# Tuning a minibinder against a virulence factor domain

The target is a virulence factor domain-containing protein from the FCB group of bacteria, and the sequence here may be just one domain of it. The binder is a helical miniprotein of 94 residues.

Target sequence: MPQIQILYWRQIPAQVRVFDGRRPLTEQLPDRFQQHIDRIAMREGLAGTDEYLAQWNWSSKQECEGDAQQLLRQTVDQLIADHDPETQEPDARDTPTLTTEPEDV

Starting binder: QFNLKKLTKKQRKKLAKVLRYLEENIPQLYGYFELQFKSSSKKAKELVEDFIDTGDFKYFKEAYDLLSDYNKERLKRFFNTKKFKKIWKKIKAQ

A model of the two together, with the target as the first chain:
Amino acid sequence: MPQIQILYWRQIPAQVRVFDGRRPLTEQLPDRFQQHIDRIAMREGLAGTDEYLAQWNWSSKQECEGDAQQLLRQTVDQLIADHDPETQEPDARDTPTLTTEPEDV
Amino acid sequence: QFNLKKLTKKQRKKLAKVLRYLEENIPQLYGYFELQFKSSSKKAKELVEDFIDTGDFKYFKEAYDLLSDYNKERLKRFFNTKKFKKIWKKIKAQ
């Protein structure tokens, strides 16, 4: 039976994994999630510290029926939908991304 | 200070053992470590897994070269944390 976990830093998700064998299937959330984590960590002086690392946690395993690859994608899509970029990255709206080629836009 | 460019052949194999130890015993740290590779490409994550399974540093080097400068910087900071250094010293290089 596949098992789902979400990797969080504090309450911000960064990655999903699904166990359906020895090595789990994994998928990262969009870069903006880790970029958000990085900005908080830098502002709080946590970058490169053990305190920063200590706040990474895998969620409890959730057992689910179904295809592991489909479960992985569904979970990622749900997290993306739940964490609207307009509400999570207010500083991103002030960033002049218009002056550079949008490789990740 | 931990420096990937100055690792001996034994230390390169030791790195694979240390990463396997994290995967098996401190999964949140491995999750953070692997995230840096996945954010660059699926190929980079697969190469890291090949490195851990074989001990062959060519896989890690290829994976690392696929990383953005930003993700390379995150990894350098990770390898230089007190937590990683303690684990590194704990694992024998054999």

The site combines target strands, carrying A14, Q15, T26, Q28 and W56, with helices carrying Q34, D38, D50, Y52 and L53. The binder's second helix lies across this surface, with its third, fifth and sixth helices alongside. Every structure and effect described here is predicted, and none rests on measurement.

Each variant is compared with the parent sequence, meaning the best design so far. Mutations are always in the binder.

## L to H at position 35

Changing L to H at position 35 is predicted to be highly damaging. The parent's L35 nestles among target A14, Q28, Q34 and W56, whereas the variant cannot be placed reliably on the target. A polar ring is probably a poor substitute for leucine against the alanine and tryptophan.

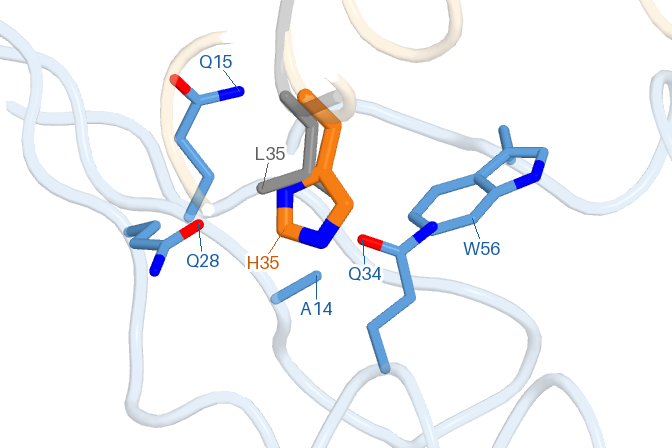
L to H at position 35, overlaid on the parent's pose, with the old side chain gray, the new one orange and target A14, Q28, Q34 and W56 blue. These views use one predicted model apiece and draw its polar contacts as dashes; the description keeps to bonds found in a majority of the models.

## Y to F at position 32, S to L at 39, S to A at 40

This variant combines Y to F at position 32, S to L at 39 and S to A at 40, and the predicted effect is strongly negative. In the parent, Y32 rests against target Y52, L53 and W56, S39 makes a backbone hydrogen bond with target Q28, and S40 has no lasting contact. No convincing complex remains, and the lost tyrosine hydroxyl cannot be judged separately from the other changes.

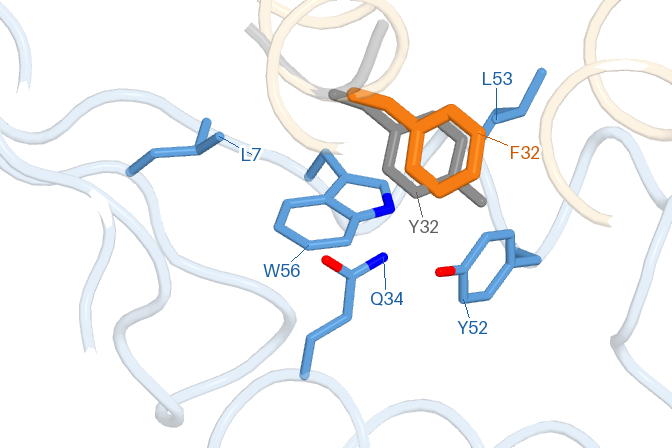
Y to F at position 32, overlaid on the parent's pose beside target Y52, L53 and W56.

## K to R at position 45

Swapping K to R at position 45 is predicted to be neutral. Arginine keeps the positive charge and the hydrogen bond to target T26, though not lysine's packing against it. The parent sequence stays.

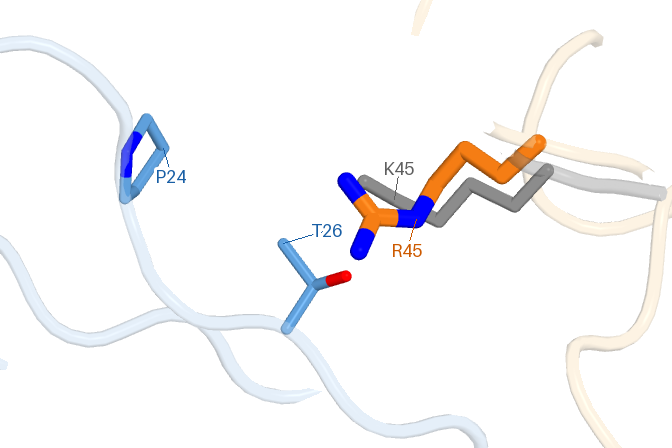
K to R at position 45, with target P24 and T26.

## K to T at position 45

The mutation K to T at position 45 is predicted to be tolerated, with no gain, and is not kept. The shorter threonine loses touch with target T26, while binder K83 picks up packing against target L53. The T26 hydrogen bond looks dispensable.

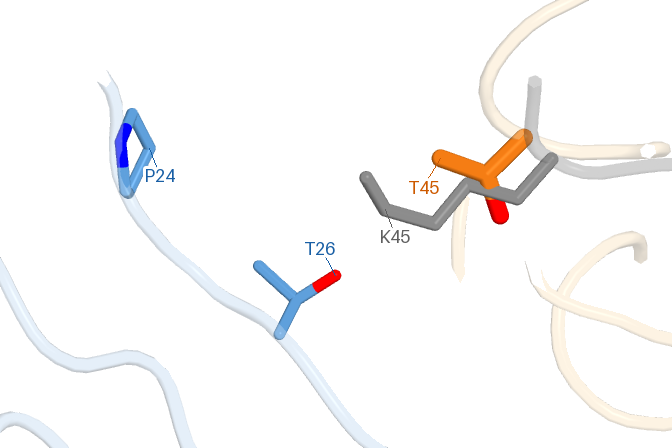
K to T at position 45, near target P24 and T26.

## R to D at position 74

Changing R to D at position 74 is expected to reduce affinity sharply. Binder R74, on the fifth helix, forms a salt bridge with target D38 and a hydrogen bond with target Q34. Aspartate would set one negative charge against another, which may explain why no dependable binding mode emerges.

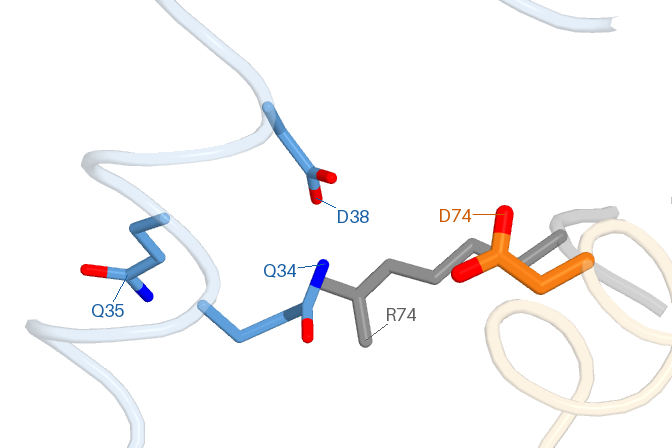
R to D at position 74, with target Q34, Q35 and D38.

## L to A at position 35

For L to A at position 35, the predicted effect is strongly negative. The binder's placement becomes uncertain, presumably because a methyl group cannot fill the space between target A14 and W56. Together with the histidine result, this suggests that both size and hydrophobicity matter here.

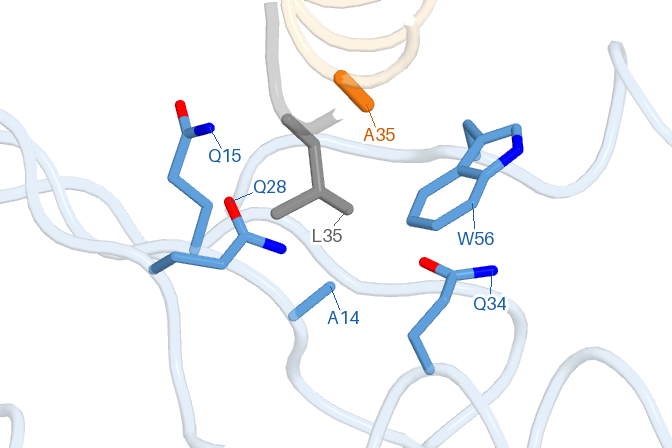
L to A at position 35, among target A14, Q28, Q34 and W56.

## K to Q at position 45

The mutation K to Q at position 45 is predicted to be beneficial, and it enters the parent sequence. Glutamine gives up the contact with target T26 and makes no stable replacement. Elsewhere, binder R20 no longer sits near the like charges of target R22 and R23, and binder E23 loses its salt bridge to target R23. Both neutral variants at position 45 share those shifts, so the contacts do not explain the gain.

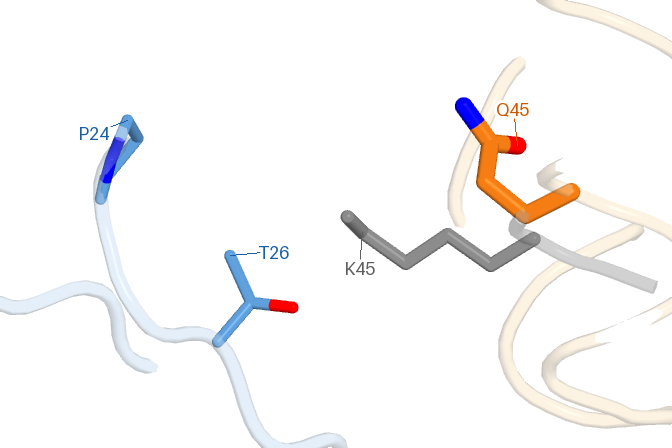
K to Q at position 45, beside target P24 and T26.

## Y to R at position 32

Switching Y to R at position 32 is predicted to be severely deleterious. Tyrosine offers an aromatic ring to the hydrophobic patch of target Y52, L53 and W56. Burying a flexible, charged arginine there is probably costly, and the variant has no well-defined position on the target.

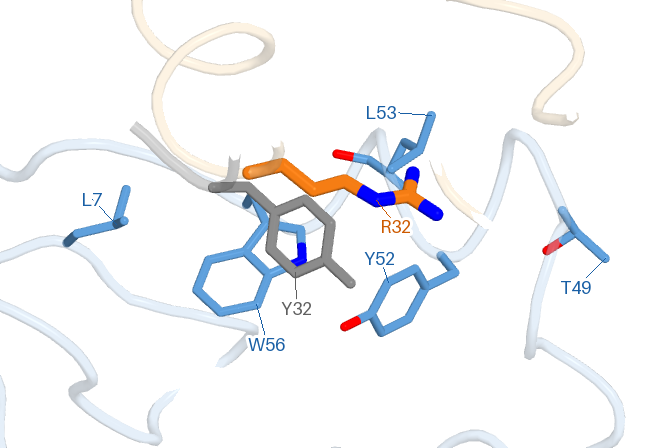
Y to R at position 32, overlaid on the parent's pose near target Y52, L53 and W56.

## K to P at position 82

Changing K to P at position 82 is expected to enhance affinity, and the proline is carried forward. A backbone hydrogen bond to target D50 gives way to packing against the same residue. Position 82 begins the binder's sixth helix, a place where proline often fits well, so its rigid ring may help hold this edge of the interface in shape.

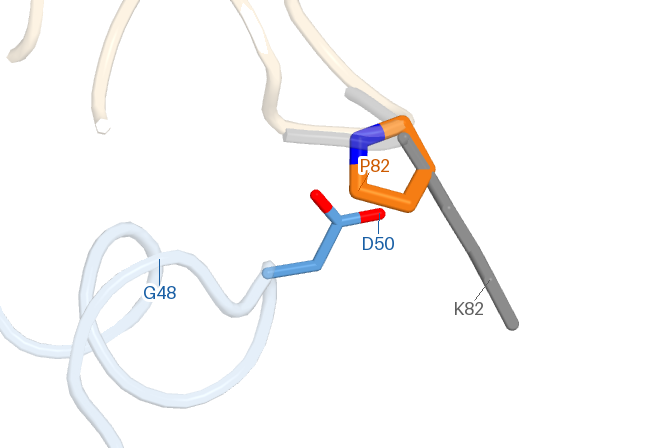
K to P at position 82, with target G48 and D50.

## Y to H at position 32, K to Q at 38, R to A at 74

Together, Y to H at position 32, K to Q at 38 and R to A at 74 are predicted to be very damaging. The parent's Y32 lies against target Y52 and W56, its K38 hydrogen-bonds to target Q15 and T26, and its R74 pairs with target D38. The variant yields no trustworthy complex. Alanine cannot form the salt bridge, but any of the mutations could contribute.

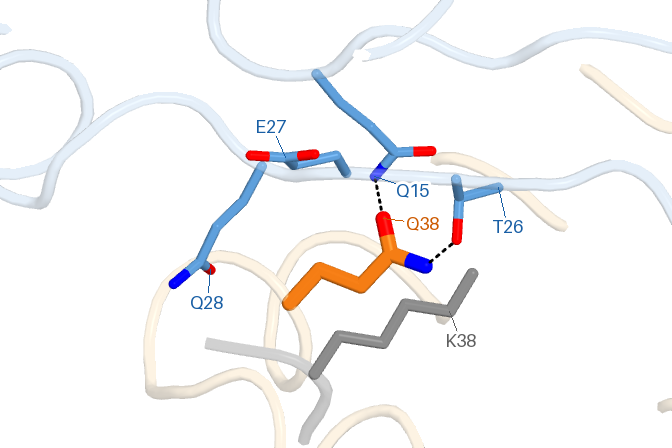
K to Q at position 38, near target Q15, T26 and Q28.

## S to L at position 39

On its own, S to L at position 39 has a strongly negative predicted effect. The small serine only grazes target Q28, D31 and Q34, and with leucine the docking becomes unreliable. The larger side chain may lack room in this parent sequence.

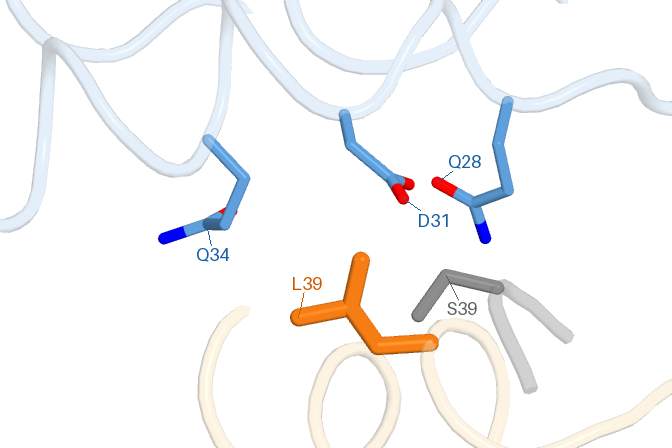
S to L at position 39, with target Q28, D31 and Q34.

## L to M at position 29, S to Y at 39, K to N at 83

Combining L to M at position 29, S to Y at 39 and K to N at 83 is expected to reduce affinity greatly. In the parent, binder L29 and K83 both lean on target L53, and K83 makes a backbone hydrogen bond to target D50. The variant finds no clear fit. Crowding by tyrosine at 39 is plausible, though that mutation is not tested alone.

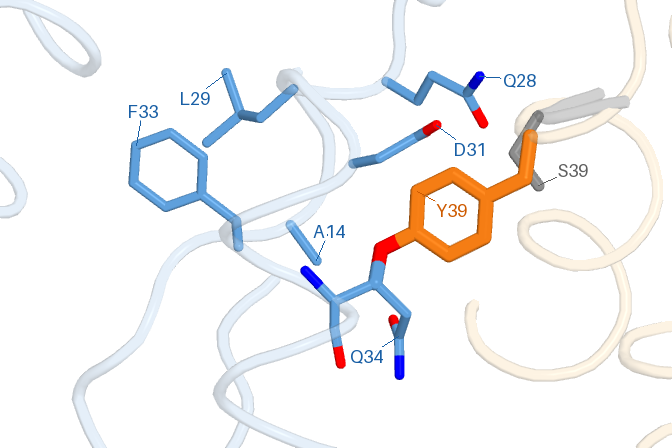
S to Y at position 39, among target Q28, D31, F33 and Q34.

## Q to M at position 45, R to I at 74, K to A at 83

With Q to M at position 45, R to I at 74 and K to A at 83, the predicted effect is heavily negative. Binder Q45 has no stable contact to lose, but isoleucine cannot pair with target D38, and alanine has less reach toward target L53. Either loss could help explain the poorly defined complex.

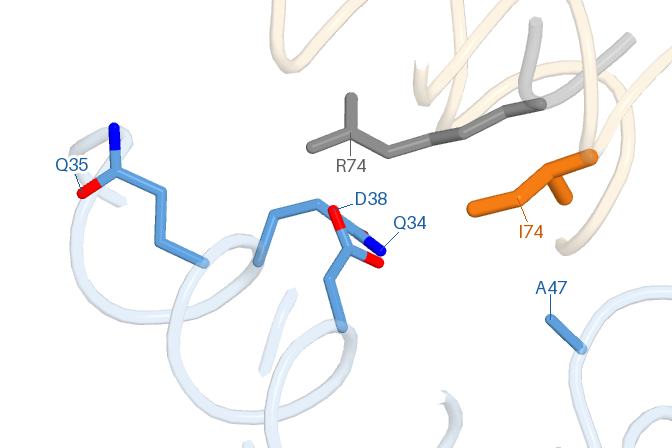
R to I at position 74, beside target Q34, D38 and A47.

## G to L at position 31, K to N at 38, R to S at 74

The set of G to L at position 31, K to N at 38 and R to S at 74 is predicted to be highly deleterious. Binder G31 comes close enough to target Q15 for a backbone hydrogen bond, so leucine may crowd it. The other mutations shorten side chains that reach target T26 and D38. No reliable arrangement emerges, and the causes cannot be separated.

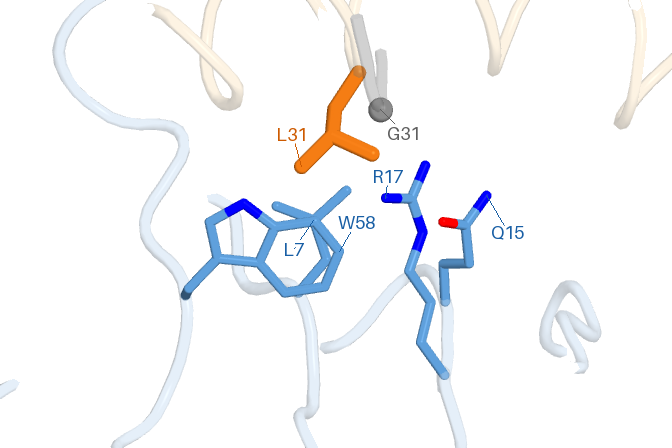
G to L at position 31, with target L7, Q15, R17 and W58.

## R to K at position 20, K to G at 38, S to L at 39

Together, R to K at position 20, K to G at 38 and S to L at 39 are predicted to be advantageous, and all join the parent sequence. Binder L39 now packs against target Q28 and Q34, while G38 gives up lysine's hydrogen bonds and only brushes target Q28. Position 20 has no persistent contact before or after. Nearby, binder L35 trades target Q34 for Q15, Y32 regains target L53, and Q45 hydrogen-bonds to target T26.

The same leucine is predicted to be very damaging alone in the same parent, so its companions matter. The likeliest reading is that removing the neighboring lysine frees room around target Q28, although a role for position 20 is not excluded.

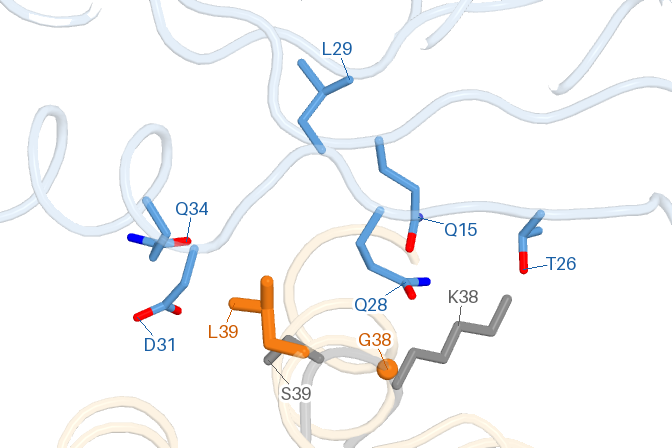
S to L at position 39 and K to G at 38, with target Q15, T26, Q28 and Q34.

## P to E at position 27, Q to W at 28, D to Q at 53

A variant with P to E at position 27, Q to W at 28 and D to Q at 53 is expected to reduce affinity substantially. Binder E27 gains a salt bridge to target R17, and W28 spreads over target L53, A54 and W56. However, binder position 53 loses its salt bridge to target R23, and binder L35, Q36 and R77 lose contact with target A14, Q34 and A47, respectively. The local gains may come at the expense of the wider fit.

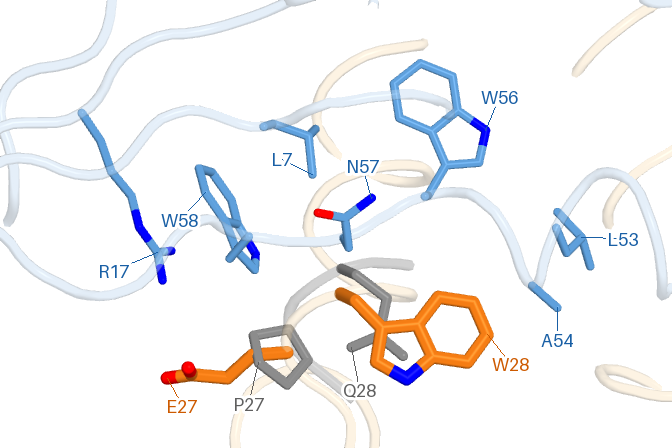
Q to W at position 28 and P to E at 27, near target R17, L53, W56 and W58.

## The final design

The best design carries R to K at position 20, K to G at 38, S to L at 39, K to Q at 45 and K to P at 82. Relative to the start, the predicted effect is strongly positive, and the interface is modelled with confidence.

Final binder: QFNLKKLTKKQRKKLAKVLKYLEENIPQLYGYFELQFGLSSKKAQELVEDFIDTGDFKYFKEAYDLLSDYNKERLKRFFNTPKFKKIWKKIKAQ

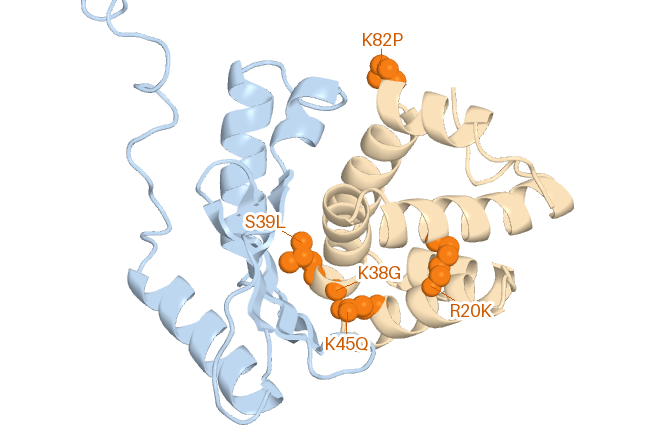
The whole final complex, with the target pale blue, the binder pale orange and side chains that differ from the start as orange spheres.

## What this target wants from a binder

The predictions favor a hydrophobic center on the binder's second helix: tyrosine at 32 against target Y52, L53 and W56, and leucine at 35 against target A14 and W56. Binder L29, F78 and T81 add packing around target L53. On the flanks, binder R74 pairs with target D38, and binder E49 and D53 with target R23, although neither acid is tested alone.

They also favor proline at 82 beside target D50 and glutamine at the otherwise permissive position 45. Leucine at 39 is favored only in the company of G38 and K20.

The changes they disfavor are a small or polar residue at 35, a positive charge at 32, replacing the arginine at 74, and added bulk at 39 while lysine remains at 38. Extra contacts at one edge are no guarantee of a predicted gain when established ones disappear elsewhere.